# Substitutions in a minibinder against a bacterial DUF1330 domain-containing protein

The target, a bacterial DUF1330 domain-containing protein, is represented by this sequence: MKVVNTVFPSPEQFQEFFGAPDDGPFVMVNLLKFKEKAEYPDGSEPELSGREAYARYGAVVSGLVEALGGRIRYSGAVTGLLLGEVEEMWDAVALAEYPSLAAFQAMALSPEMHAIEHHRKAGLAGQLNIRTRPALGFESHGVHNDERLWKPEQANAVN

The starting minibinder has this sequence: NEEEEREKIAKLVYELLAKLRKSGKNKVSEQLFIYFFERFQDGDISAKEMKSVLKLLRNQLKQ

Computed backbone of the complex, before any changes:
Amino acid sequence: MKVVNTVFPSPEQFQEFFGAPDDGPFVMVNLLKFKEKAEYPDGSEPELSGREAYARYGAVVSGLVEALGGRIRYSGAVTGLLLGEVEEMWDAVALAEYPSLAAFQAMALSPEMHAIEHHRKAGLAGQLNIRTRPALGFESHGVHNDERLWKPEQANAVN
Amino acid sequence: NEEEEREKIAKLVYELLAKLRKSGKNKVSEQLFIYFFERFQDGDISAKEMKSVLKLLRNQLKQ
Repeated sequence: MKVVNTVFPSPEQFQEFFGAPDDGPFVMVNLLKFKEKAEYPDGSEPELSGREAYARYGAVVSGLVEALGGRIRYSGAVTGLLLGEVEEMWDAVALAEYPSLAAFQAMALSPEMHAIEHHRKAGLAGQLNIRTRPALGFESHGVHNDERLWKPEQANAVN
Repeated sequence: NEEEEREKIAKLVYELLAKLRKSGKNKVSEQLFIYFFERFQDGDISAKEMKSVLKLLRNQLKQ
């Protein structure tokens, strides 16, 4: 199986994804690969890491996600591969929950999202962005056990 | 030249958008078009890529 990480969807992917039935809440799996150094169009901040540039996007987009009734369920750095092979390992995983396809679409097409995409483009080498239907373990409250989980102080990977 | 090509593409974009809005067929097609055209104007989508978007949308107007 060939894996191709991209930064933007193809027109066909966009149409298929957003043309699907709106079946309620879903979780987007983000498999993120960062550039070593940020690449802003004006050449600014050449020593900034790609991860740091992406984090600027992540800091804003997490608020947009919450405003639409979604949330970041998980964010974590990739630290190892027990089995399997890929040409290039991803750097981070994020799981973002959205209440509906309509909510995700409204965010993805918003002026607020467009305004911060330059940070995402500057930092992101490529990704897979995979829609899933919640099953066991994502029915959501996670009240007492979630408080005992490690709390990320910095969201390095979002949406 | 590159600027002339981009202006030709922008003209085709506006013409196709008007047809899509008149048809009322598919809101997703209009949103797809706006999404890619904005990125094209930003320089993130090449003229070649934008032409592929126009071809896809044109084919959908025939259906």

All structures and binding effects described here are predicted by computation, and none is measured.

## Round 1: L32Y

Binder L32, on helix 2, rests against target P11, F14 and Q15. For L32Y, the predicted trend in binding is essentially flat, and the starting design stays. Of those partners, tyrosine keeps only F14. Binder V28, Q31 and Y35 lose contacts while E49 and S52 gain them, suggesting a rearrangement whose gains and losses cancel.

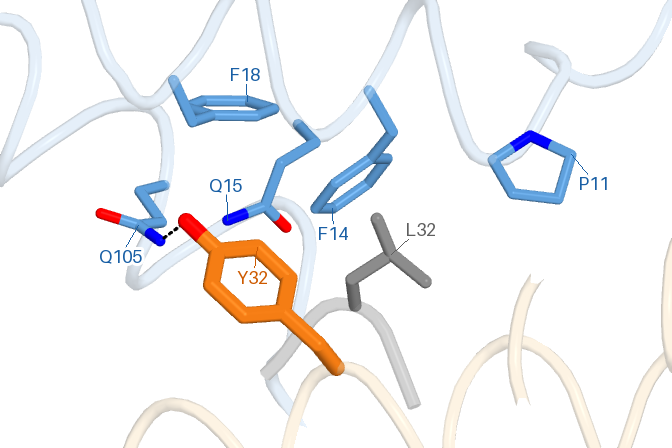
L32Y is shown with the old side chain in gray, the new in orange, and target P11, F14, Q15, F18 and Q105 in blue. Dashes in these pictures mark polar contacts in a single prediction; the discussion ignores those that don't recur across predictions.

## Round 2: L32V, R39N and L56H

L32V is combined with substitutions at binder R39, which touches target F8 and forms a salt bridge with E117, and L56, which meets target P11 from helix 3. The mutant looks like a step backward in predicted binding and is dropped. It has no reliable placement on the target, so the loss cannot be traced to particular contacts.

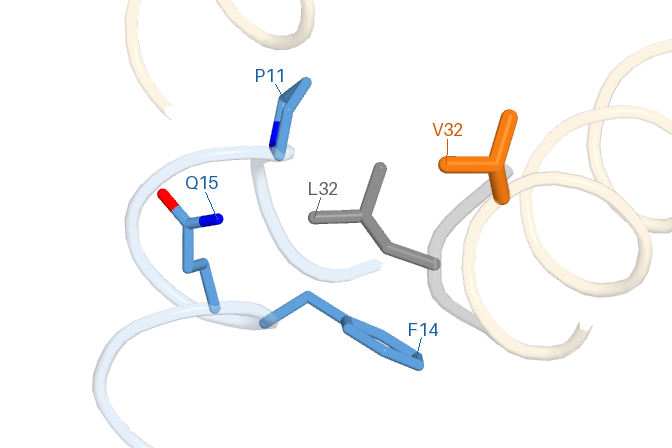
L32V is overlaid on the earlier design's pose, beside target P11, F14 and Q15.

## Round 3: V28N

Binder V28, on helix 2, lies against target F18. Predicted binding after V28N is about the same, so valine stays. Asparagine only grazes target F18, G19 and Q105, which suggests that the valine's packing contributes little.

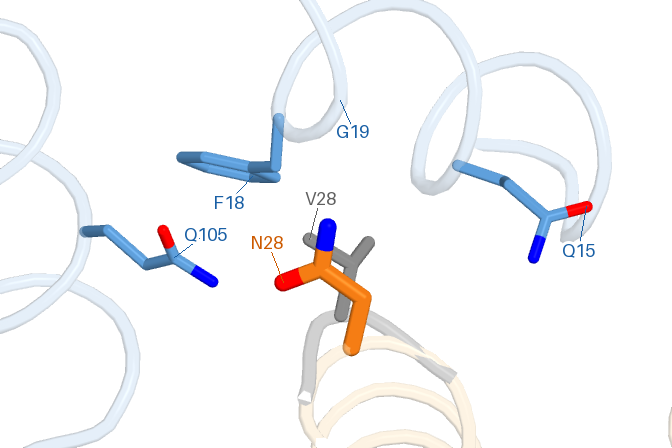
V28N is shown with target Q15, F18, G19 and Q105.

## Round 4: Q60S

Q60S shortens a helix 3 side chain that hydrogen-bonds to target Q15. Computed affinity is roughly maintained, and the substitution is not adopted. Serine preserves the bond, which may explain the tolerance, and binder L56 gains contact with target E12.

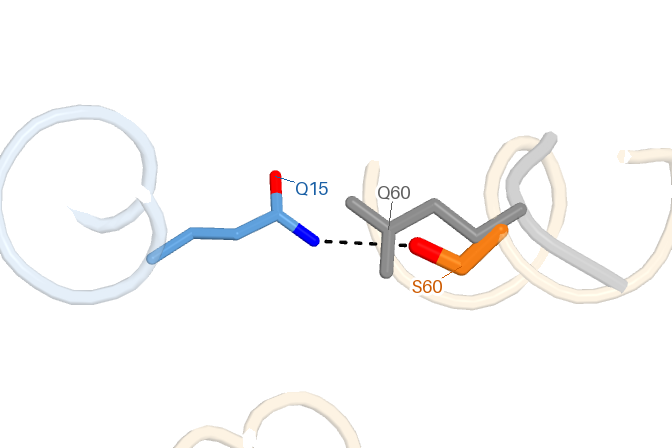
Q60S is shown beside target Q15.

## Round 5: Q31S and Y35L

On helix 2, binder Q31 hydrogen-bonds to target Q105 and touches L109, while binder Y35 sits against target P9, F14 and L109. With Q31S and Y35L, predicted binding moves downward, and the starting design remains. No dependable bound structure emerges. Leucine may be too small to replace the aromatic ring among these nonpolar residues, although its effect cannot be separated from the serine's.

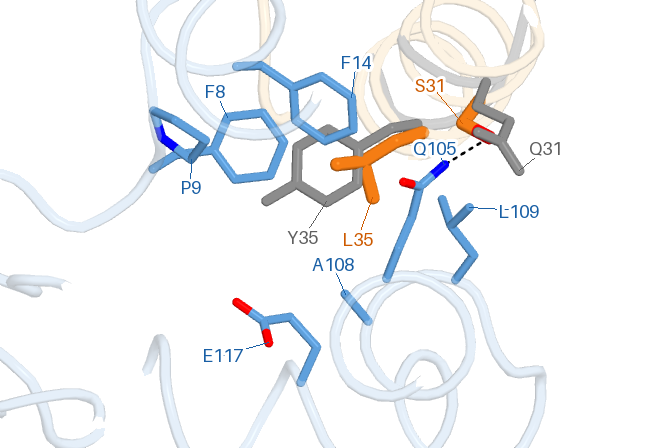
Y35L and Q31S are shown with target residues including P9, F14, Q105 and L109.

## Round 6: L32T and E38Y

L32T places a smaller, polar residue where leucine meets target P11, F14 and Q15, while E38Y replaces a helix 2 glutamate lying against target H114. The mutant looks like an improvement in predicted binding and becomes the best design so far.

T32 touches target F14 and Q15 and adds a hydrogen bond to Q15, while Y38 rests on target H114. Binder V28 leaves target F18, binder L56 leaves target P11, and the salt bridge from R39 to target E117 disappears. The new bond, an aromatic ring against histidine, or both may outweigh these losses.

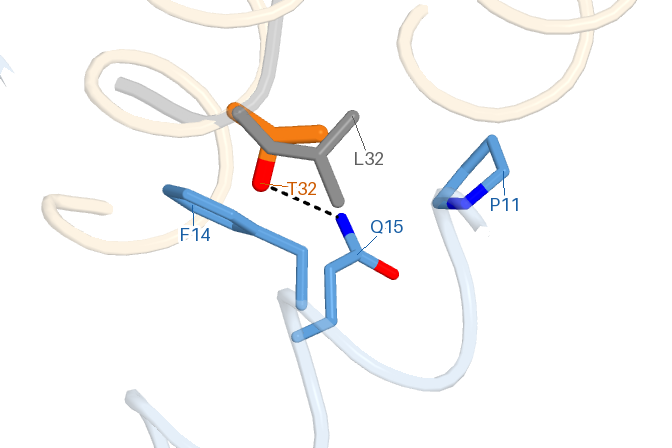
L32T is shown with target P11, F14 and Q15.

## Round 7: Y35F and Y38F

These substitutions remove the hydroxyls from binder Y35, which contacts target P9, F14 and L109, and Y38, which contacts target H114. Modelled binding after the change is weaker, so both tyrosines stay. The phenylalanines keep the same partners, binder R39 regains its salt bridge, and binder L56 reaches target P11 and E12. The contacts therefore do not explain the decline, though at least one hydroxyl seems to matter.

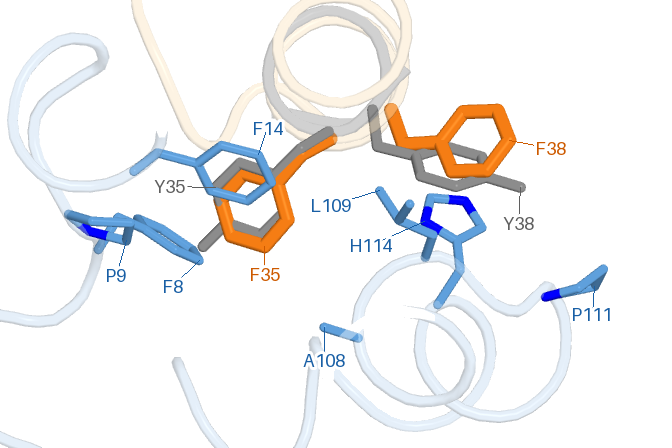
Y35F and Y38F are shown with target residues including P9, F14, L109 and H114.

## Round 8: Q31A

Q31A trims to a methyl group the side chain that hydrogen-bonds to target Q105 and touches Q105 and L109. Predicted affinity improves, and alanine is carried forward. A31 lies against target F14 and Q105 without the hydrogen bond. A small, helix-favoring residue may fit beside F14 better than a flexible glutamine, whose polar interaction must compete with water.

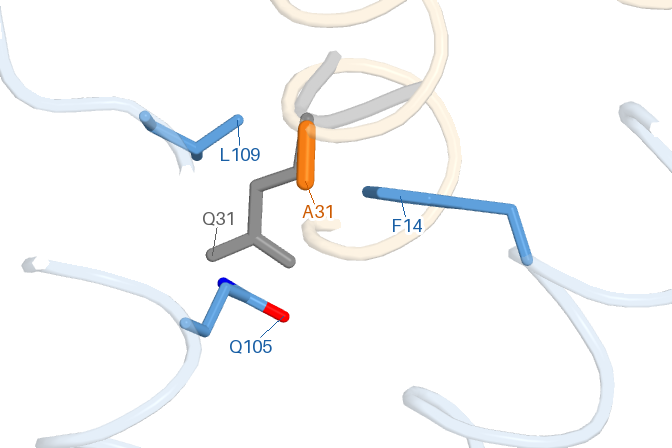
Q31A is shown with target F14, Q105 and L109.

## Round 9: V28L

In the best design so far, binder V28 touches target Q15. With V28L, the predicted trend in binding is upward, and leucine is kept. It retains Q15 and extends to target F18 and G19. Since asparagine made little difference here, the benefit probably comes from longer nonpolar reach along the target helix.

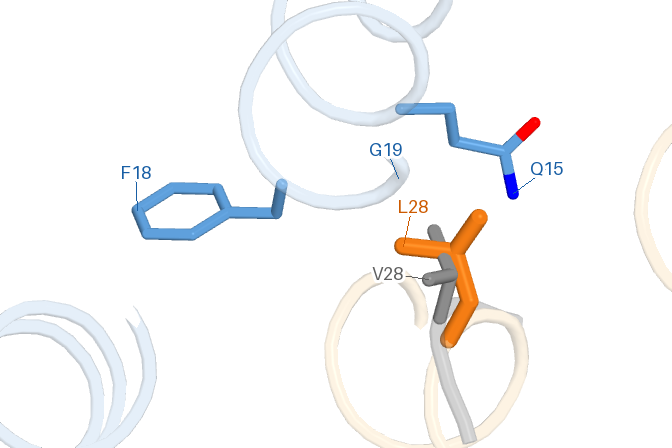
V28L is shown with target Q15, F18 and G19.

## Round 10: D42I, L56V and Q60F

Binder D42, on helix 2, touches and hydrogen-bonds to target H114. On helix 3, L56 brushes target P11 and Q15, and Q60 hydrogen-bonds to Q15. The triple mutant looks like a large step backward in predicted binding and is discarded. Its position on the target is uncertain. Isoleucine and phenylalanine cannot form the former side-chain hydrogen bonds, a plausible cost, but no substitution is tested alone.

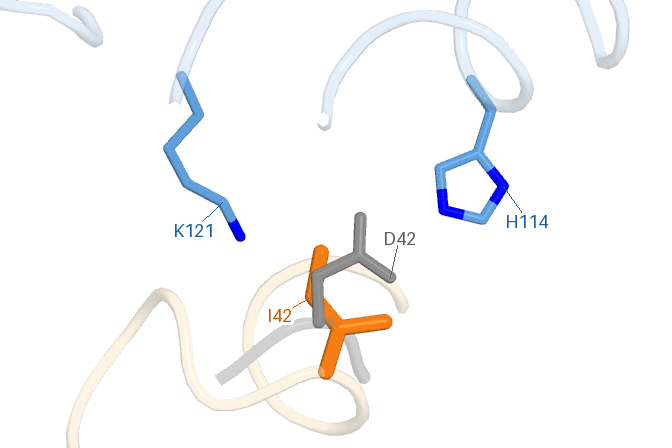
D42I is overlaid on the earlier design's pose, beside target H114 and K121.

## Round 11: F36P

Binder F36, within helix 2, covers target S10, P11 and F14. Predicted binding after F36P is far weaker, and phenylalanine stays. The variant cannot be placed reliably on the target. Proline both removes the aromatic ring and lacks the backbone amide hydrogen a helix needs, so it may also distort the main binding helix.

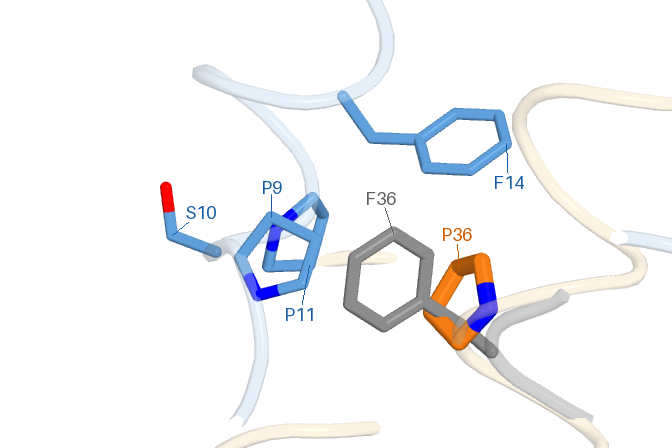
F36P is shown with target P9, S10, P11 and F14.

## Round 12: K8E, S29Q and K48E

Binder K8 on helix 1 and K48 on helix 3 make no persistent target contact, and S29 on helix 2 only skims target Q15. With K8E, S29Q and K48E, computed affinity improves, and all three are adopted. The glutamates likewise lack lasting contacts and Q29 still just skims Q15, so the interface offers no explanation. A more negative net charge or greater helix stability might contribute.

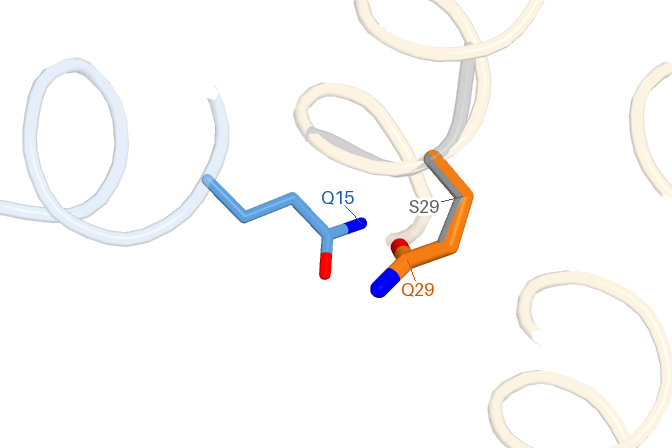
S29Q is shown beside target Q15.

## Round 13: A31S and F36R

Binder A31 now touches target F14, and F36 meets target S10, P11 and F14. With A31S and F36R, predicted binding moves sharply downward, and neither is kept.

S31 hydrogen-bonds to target Q105, while R36 touches target P11 and forms a salt bridge with E12. Binder Y35 and Y38 gain hydrogen bonds to the target backbone, but T32 and D42 lose theirs to target Q15 and H114. Both substituted positions abandon F14, suggesting that the new polar interactions cannot replace nonpolar packing there.

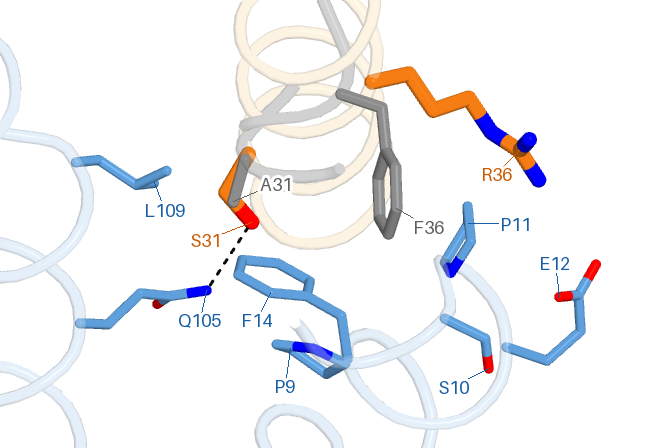
F36R and A31S are shown with target residues including P11, E12, F14 and Q105.

## Round 14: T32V and F36M

Binder T32 touches target F14 and hydrogen-bonds to Q15, a helical turn from where F36 covers target S10, P11 and F14. The double mutant looks like a major setback in predicted binding and is rejected. V32 contacts target P11, F14 and Q15 without the hydrogen bond, and M36 retains only P11. Losing the hydroxyl, the ring or both probably outweighs the new contacts between binder Y38 and target L109.

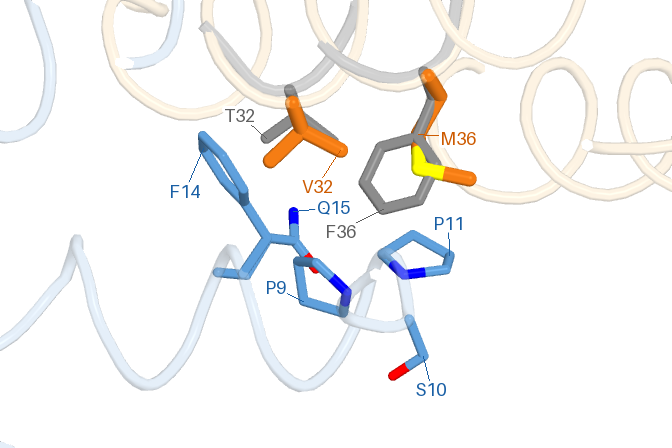
T32V and F36M are shown with target P9, S10, P11, F14 and Q15.

## Round 15: L28T and F36V

These substitutions shrink binder L28, which lies along target Q15, F18 and G19, and F36, which spans target S10, P11 and F14. Modelled binding afterward is far weaker, leaving the best design so far unchanged.

T28 keeps the same partners, but V36 reaches only P11. Binder A31 shifts from target F14 to Q105, and binder T32 and Q60 lose their hydrogen bonds to target Q15. The missing ring is a likely cause, given the other position 36 variants, though threonine may add to the cost.

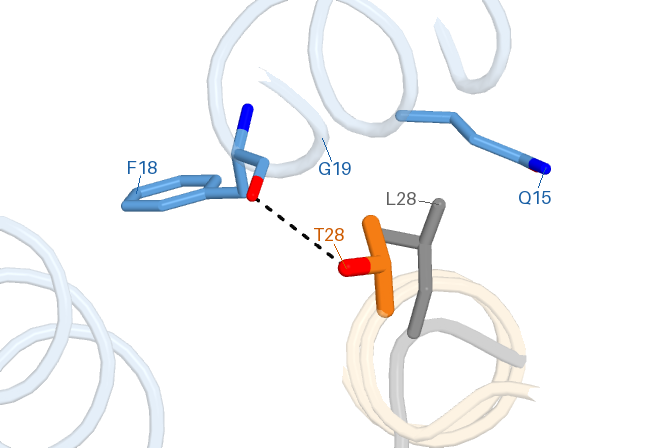
L28T is shown with target Q15, F18 and G19.

## Round 16: F33L

F33L replaces a helix 2 residue that has no stable contact with the target. Predicted affinity improves, and leucine is kept. L33 has no such contact either, so the gain may be indirect, perhaps through the binder's own packing.

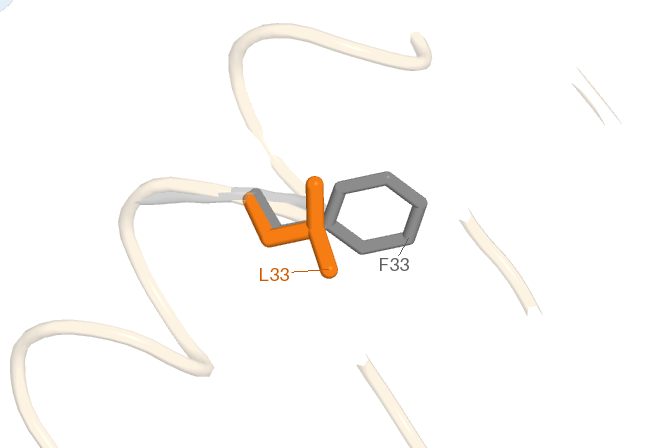
F33L is shown with no target residue near enough to be drawn.

## The resulting design and what the target favors

The best design overall carries K8E, V28L, S29Q, Q31A, L32T, F33L, E38Y and K48E. It is predicted to bind far better than the starting design, with a confidently modelled interface.

Its sequence is: NEEEEREEIAKLVYELLAKLRKSGKNKLQEATLIYFFYRFQDGDISAEEMKSVLKLLRNQLKQ

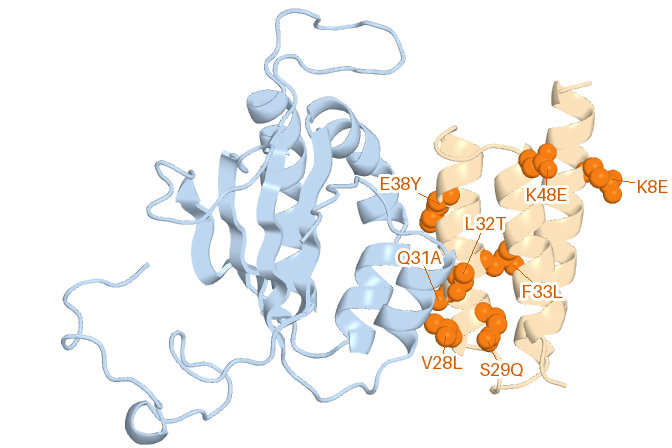
The whole final complex is shown with the target in pale blue, the binder in pale orange, and side chains that differ from the start as orange spheres.

The predictions favor an interface carried by binder helix 2 and centered on target F14. Around it, they prefer leucine at binder position 28 to reach target F18, a small alanine at 31, and aromatic rings at 35 and 36. Every replacement of F36 fares far worse, although only proline is tested alone. Threonine at 32, bonded to target Q15, and tyrosine at 38, against target H114, are favored as a pair.

At the margins, the preferred model retains polar side chains: binder D42 engages target H114 and K121, D44 pairs with target K121, and Q60 bonds to target Q15, a role serine can also fill. Binder I34, R39 and V53 add packing against target L109, F8 and P11, respectively. Substitutions with little or no target contact can also improve predicted binding.

The predictions disfavor proline within the binding helix, removing the hydroxyls of Y35 and Y38 together, and the combination that makes positions 42 and 60 nonpolar. They also argue against giving up packing on target F14, even in exchange for new hydrogen bonds or a salt bridge.